Nanobody substitutions against a DUF3489 domain-containing protein

The site on this DUF3489 domain-containing protein posed a problem of mixed chemistry. A binder had to meet nonpolar side chains and a lysine on a helical surface, along with polar groups and exposed backbone on the neighbouring strands. All structures and binding effects described here were computed, not measured.

Target sequence: MPPRNPTQDELLALLDKLPCGGTAQELVTGLACSGTKLKQLLVPLIVAGEVFSEPIRHPATGKPTNVFKRKRND

Starting nanobody: DVQLQASGGGSVQAGGSLRLSCVASQNIRDDDPAGWYRQVPGSQRERVALIAFDISHEAGSVEGRFTISRDNAKNSIYLQMNNLKPEDSAVYYCRAQIYGDYWGQGTQVTVSS

Folding the sequences together gives this model.
């Protein structure tokens, strides 16, 4: 399937629905985009402090992984 | 437990170069965000560079002079610092999120006129 070309606003809207965040693969799946497109949207948001990563143990594999979360003010 | 060992600091004349290294005790994955921060006494730590997914960003105050890079085969994060200025003098800390949020112990950079 050809990947979509989502916007940063679409990524932020997806993250708003994920209070525990999402892995890079989960965000790729949720946006139906390429991994490269996700990285292009995500890294500037991390730089700006709008998104942060949190390391977790992946519940399915037990291996360390990162989830990405939208910063909240409450 | 992950340990980060920072090295490469020292004293240089203005206009000089230094390369900082940070070696992690565990593998660094592509999606593990890593960065370099600096702190002068009396100020908060400021981020000077960040790398994730091999996409790098350097702060505006060091843009064009500092370059962050990563070598996952060596579990290492680097900061190439060129055209150093006295205002770059600080303790430099590496940071990496490798199954946790870890900081190096810092390496002093001193740039004299």
């Amino acid at each position: 399937m050809p990947p979509r070309n989502p916007t940063q606003d679409e990524l932020l809207a997806l993250l708003d629905k994920l209070p525990c965040g999402g892995t890079a693969q989960e965000l790729v799946t949720g946006l139906a985009c390429s991994g490269t497109k996700l990285k292009q949207l995500l890294v500037p948001l991390i730089v700006a402090g709008e998104v942060f990563s949190e390391p977790i143990r992946h519940p399915a594999t037990g291996k360390p992984t990162n989830v990405f979360k939208r910063k909240r003010n409450d | 437990d992950v340990q980060l060992q920072a090295s490469g600091g020292g004293s240089v004349q203005a206009g000089g170069s230094l390369r900082l290294s940070c070696v992690a005790s565990q593998n660094i994955r592509d999606d593990d965000p890593a960065g370099w921060y600096r702190q002068v006494p009396g100020s908060q730590r400021e981020r000077v560079a960040l790398i994730a997914f091999d996409i790098s960003h350097e702060a505006g105050s060091v843009e064009g002079r500092f370059t962050i890079s990563r070598d996952n085969a060596k579990n290492s994060i680097y900061l190439q610092m060129n055209n150093l200025k006295p205002e770059d003098s600080a303790v430099y800390y590496c940071r990496a999120q490798i199954y946790g949020d870890y900081w190096g112990q810092g390496t002093q950079v001193t740039v004299s006129s």

Residues are numbered sequentially along each chain, without an antibody numbering scheme. At the start, the binder's CDR1 and CDR3 loops faced the strands, while CDR2 and framework residue R47 lay mainly against the helical surface. Each step made one substitution in the parent, the best design up to that point, and was compared with it.

Step 1. The substitution was F to I at position 53 in CDR2, where the ring had packed against target A24, K39 and F68. It was predicted to be harmful, and the parent was kept. The variant could not be placed reliably on the target. A smaller, branched side chain probably could not cover the same surface.

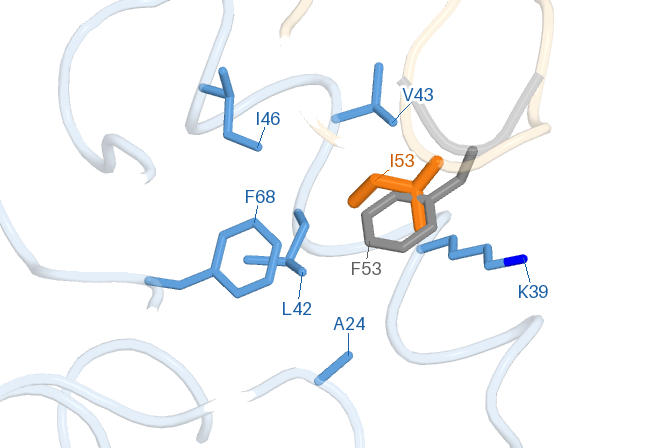
F to I at position 53, with the old side chain gray, the new one orange and target residues, including A24, K39 and F68, blue. In every panel, a dashed line is a polar contact in that particular model; a bond that most other predictions lack is treated as absent in the text.

Step 2. In CDR1, P to K at position 33 replaced a proline that rested on target S53. The modelled interaction got weaker, so proline stayed. No dependable binding geometry emerged, but a long, charged side chain may have been a poor match for the nearby target I46.

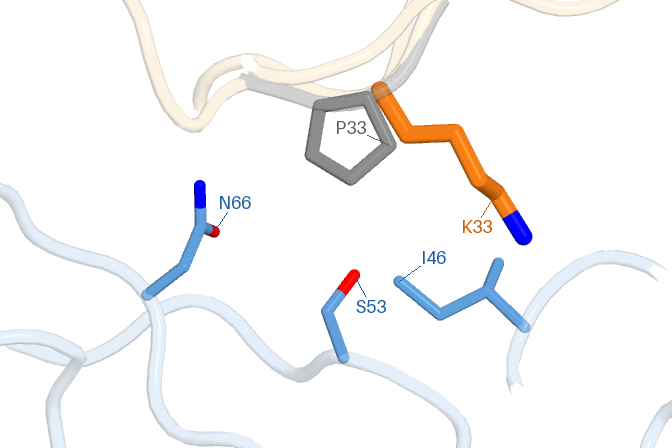
P to K at position 33, beside target I46, S53 and N66.

Step 3. F to V at position 53 removed the ring that lay against target A24, K39 and F68. This was expected to reduce affinity and was not adopted. The variant's position on the target was uncertain. Like isoleucine, valine presumably lacked the reach and flat face of phenylalanine.

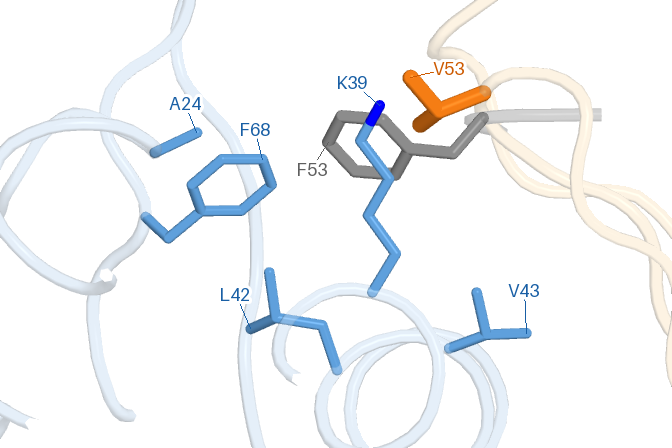
F to V at position 53, among target A24, K39, L42, V43 and F68.

Step 4. D to E at position 30 lengthened a CDR1 acid that had no persistent contact with the target. The variant was about level with the parent by the score, and the parent stood. E30 formed a salt bridge with target K39, and binder R29 gained packing against target P64. Exposed salt bridges often barely repay the cost of displacing water, which may have applied here.

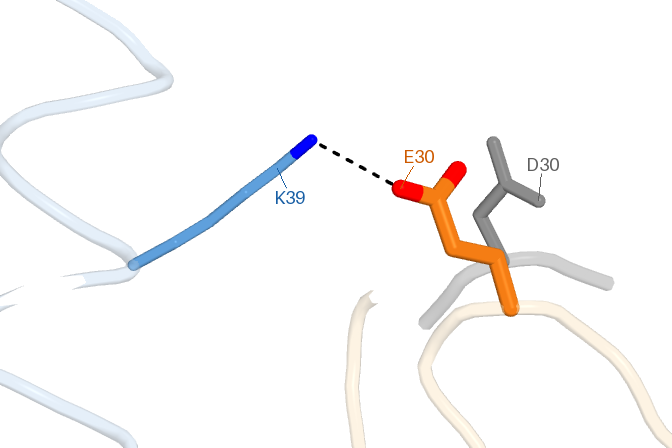
D to E at position 30, with target K39.

Step 5. In CDR3, Y to D at position 99 replaced a tyrosine that hydrogen-bonded to target R57 and packed against both R57 and P64. The substitution was expected to enhance affinity, and this variant became the parent. D99 only grazed target P55, so the contacts did not explain the gain. Longer-range attraction to the positive target R57 was one possibility.

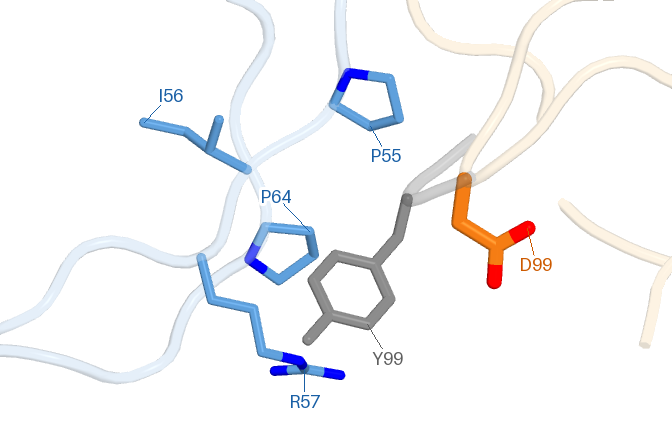
Y to D at position 99, near target P55, I56, R57 and P64.

Step 6. R to T at position 29 took away a CDR1 arginine that donated a hydrogen bond to the backbone of target P64. The modelled interaction got much weaker, and arginine was retained. There was no reliable model of the complex to inspect. Either the lost bond or the effect of a beta-branched residue on the loop's shape could have contributed.

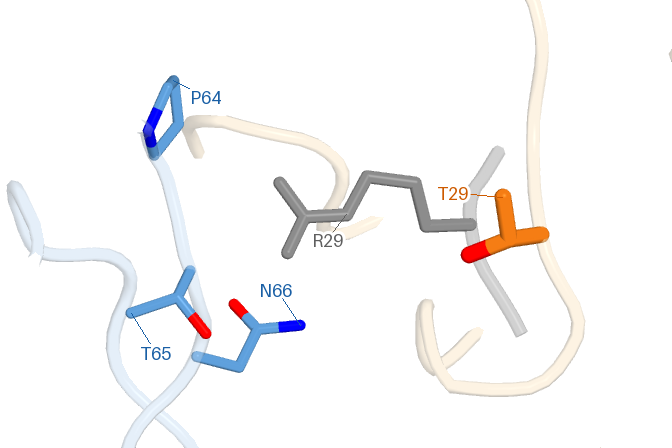
R to T at position 29, alongside target P64, T65 and N66.

Step 7. A to R at position 52 altered a CDR2 residue that only brushed target V43. This was predicted to be very harmful and was dropped. No convincing bound arrangement was found. Arginine was probably too large and too polar for the space beside target V43 and I46.

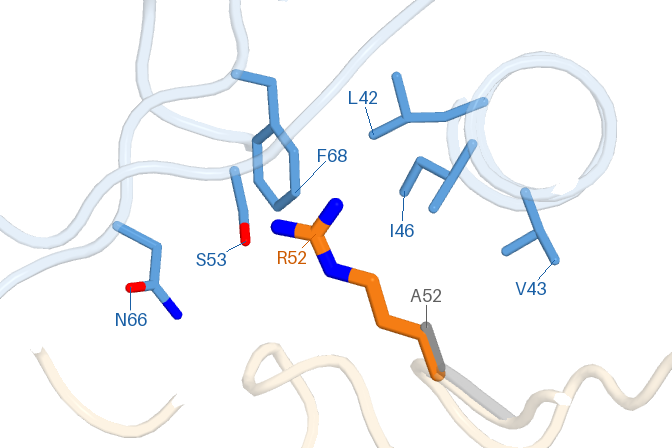
A to R at position 52, laid onto the parent's pose, with target residues including V43, I46 and F68.

Step 8. The substitution was D to E at position 31 in CDR1, where aspartate packed against target N66 and hydrogen-bonded to it through both backbone and side chain. The variant was inferior by the score, leaving the parent in place. Its binding geometry was unresolved. Since the charge was unchanged, the extra length had likely upset a closely spaced polar fit.

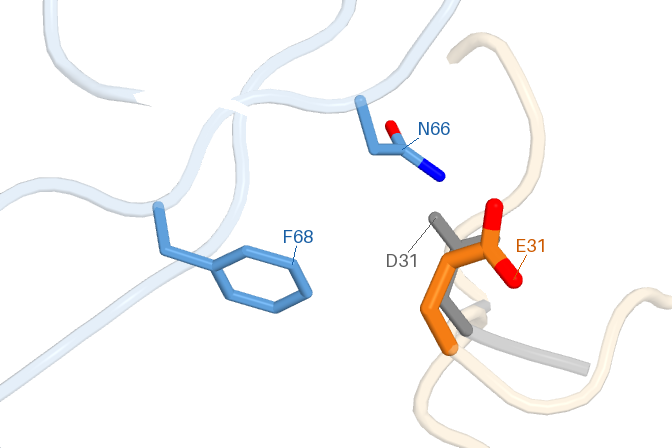
D to E at position 31, next to target N66 and F68.

Step 9. A to V at position 52 replaced the alanine at the edge of contact with target V43. The modelled interaction got stronger, and valine was carried forward. V52 now packed against V43. A modest nonpolar addition apparently filled a space that had not accommodated arginine.

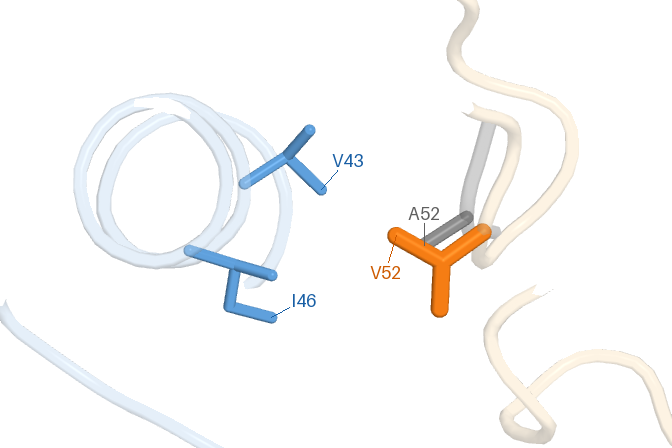
A to V at position 52, facing target V43 and I46.

Step 10. P to I at position 33 exchanged the proline that sat against target S53. It was predicted to be helpful, and the variant became the parent. I33 packed against target I46 instead. Given the result with lysine, the benefit probably came from pairing nonpolar side chains, beyond any effect of simply removing proline.

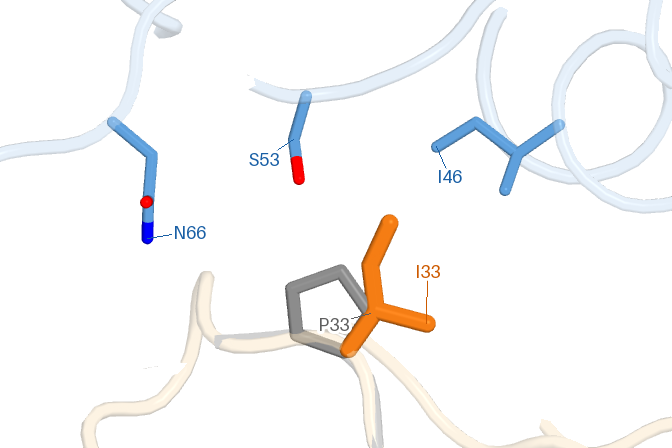
P to I at position 33, with target I46, S53 and N66.

Step 11. D to E at position 99 extended the acid that lightly touched target P55. Predicted affinity was essentially unchanged, and aspartate remained. E99 reached target P64 and packed against it, to no evident advantage. The length of the acid seemed to matter little here.

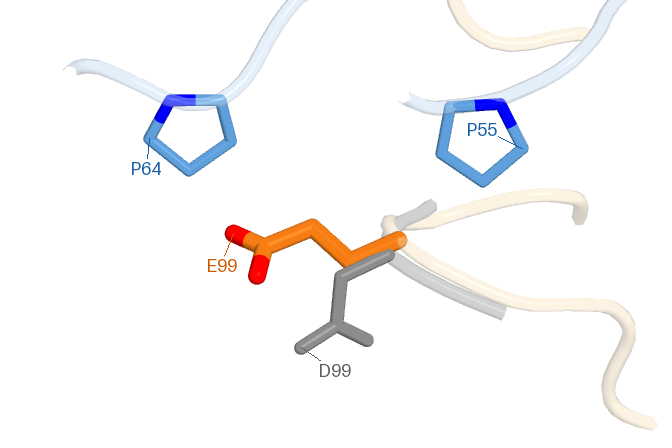
D to E at position 99, near target P55 and P64.

Step 12. R to A at position 29 trimmed an arginine that by then packed against target P64 and T65 as well as bonding to the P64 backbone. The substitution was predicted to be harmless, though it brought no gain and was not kept. A29 made no lasting contact, while binder D31 gained a hydrogen bond to the backbone of target N66. Arginine thus appeared dispensable, suggesting that threonine itself had been the trouble in step 6, although the parent had also changed since then.

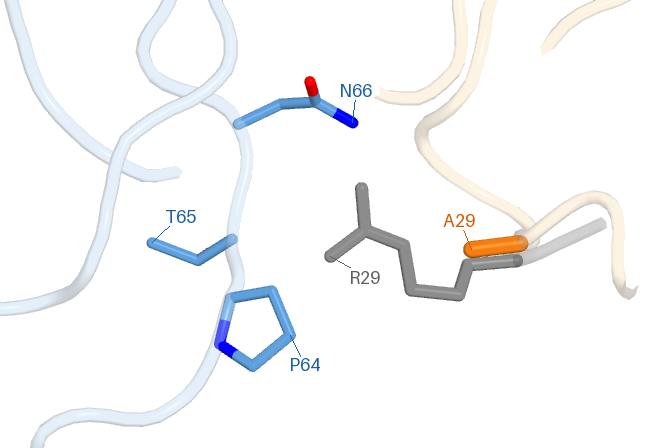
R to A at position 29, beside target P64, T65 and N66.

Step 13. F to Y at position 53 added a hydroxyl to the ring nestled among target A24, K39, L42 and F68. This was expected to reduce affinity greatly, and phenylalanine stayed. Y53 still met K39 and F68 but lost A24 and L42. The hydroxyl probably found neither room nor a polar partner there, displacing the ring.

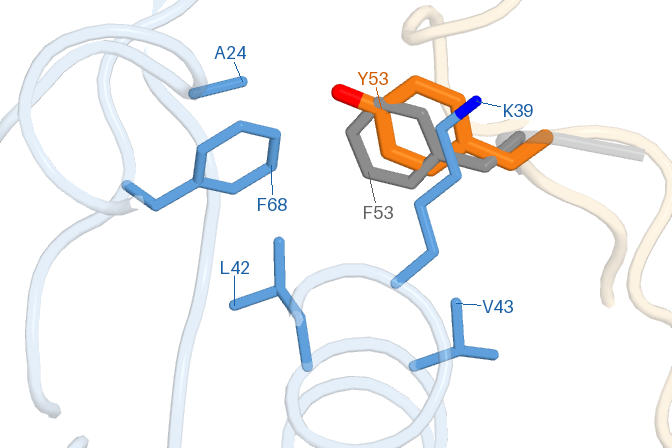
F to Y at position 53, among target A24, K39, L42, V43 and F68.

Step 14. In CDR3, I to F at position 98 enlarged a residue in marginal contact with target P55 and N66. By the score, the variant was inferior, and it was set aside. F98 skimmed the same residues and target P64 without packing firmly. These faint contacts gave no clear reason for the loss.

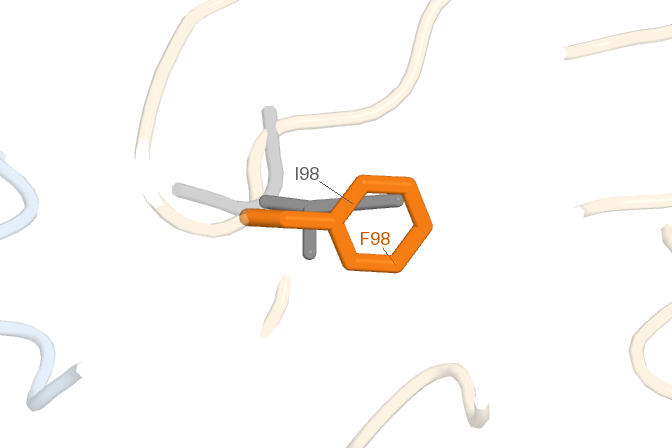
I to F at position 98, with no target residue close enough to be drawn.

Step 15. D to G at position 32 removed a CDR1 side chain that hydrogen-bonded to target N66. The modelled interaction weakened, so the parent was retained. G32 hardly reached N66, and binder D31 traded its existing hydrogen bonds with that residue for one to its backbone. Binder R29 gained a bond to N66, and binder I33 gained packing against target S53. Glycine may have loosened the loop into an arrangement that did not make up for the lost bonds.

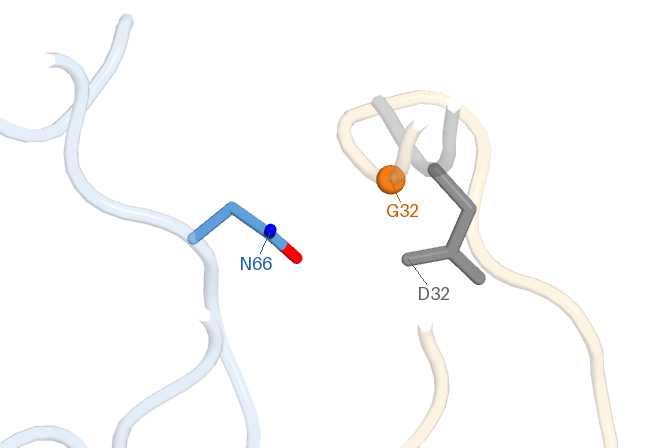
D to G at position 32, with target N66.

Step 16. H to D at position 57 replaced a CDR2 histidine that leaned on target V47. It was predicted to be harmful and was not carried forward. D57 still packed against V47, and binder Q97 gained hydrogen bonds to the side chain and backbone of target S53. The cost of holding a charge against a nonpolar residue may have outweighed those bonds.

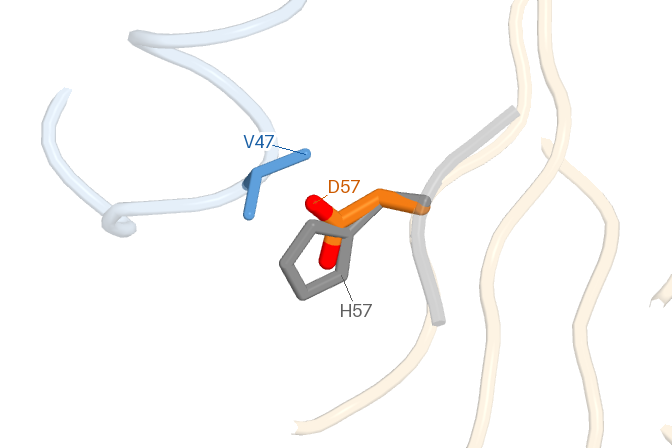
H to D at position 57, next to target V47.

Step 17. F to I at position 53 was tried again in the updated parent, where the ring contacted target A24, K39, L42 and F68. The modelled interaction got far weaker, and the parent stood. As in step 1, no trustworthy placement was obtained. The intervening substitutions had evidently not relieved the need for phenylalanine.

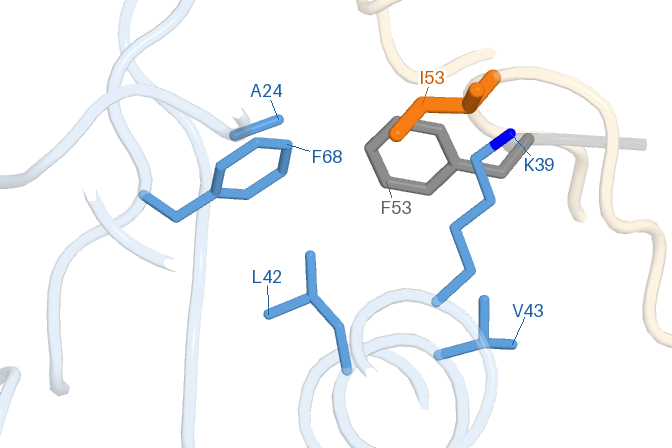
F to I at position 53, with target A24, K39, L42, V43 and F68.

The best design overall came from step 10 and combined Y to D at position 99, A to V at position 52 and P to I at position 33. It was far superior to the starting nanobody by the score, and its interface was predicted with confidence.

Final nanobody: DVQLQASGGGSVQAGGSLRLSCVASQNIRDDDIAGWYRQVPGSQRERVALIVFDISHEAGSVEGRFTISRDNAKNSIYLQMNNLKPEDSAVYYCRAQIDGDYWGQGTQVTVSS

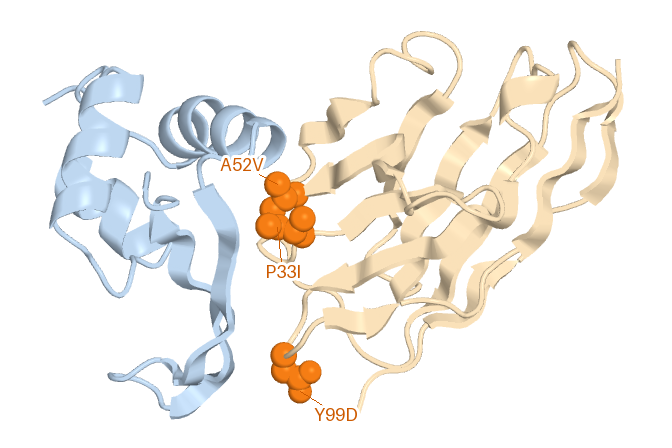
The whole final complex, with the target pale blue, the binder pale orange and the side chains that differ from the start as orange spheres.

Against the target's helical surface, the predictions favored closely fitted nonpolar side chains. Binder position 53 needed phenylalanine against target A24, K39, L42 and F68, with isoleucine, valine and tyrosine all inferior. Valine at 52 suited target V43, and isoleucine at 33 suited target I46. Binder H57 and the untested I55 extended this packing. Charged replacements at 33, 52 and 57 were ones to avoid.

Along the strands, the predictions favored aspartates at binder positions 31 and 32, hydrogen-bonded to target N66, and disfavored lengthening the first or reducing the second to glycine. Either acid served at 30 and at 99, where aspartate was preferred to tyrosine. Position 29 accepted arginine or alanine, whereas threonine there and phenylalanine at 98 were disfavored. An added salt bridge or hydrogen bond was not in itself a sign of higher predicted affinity.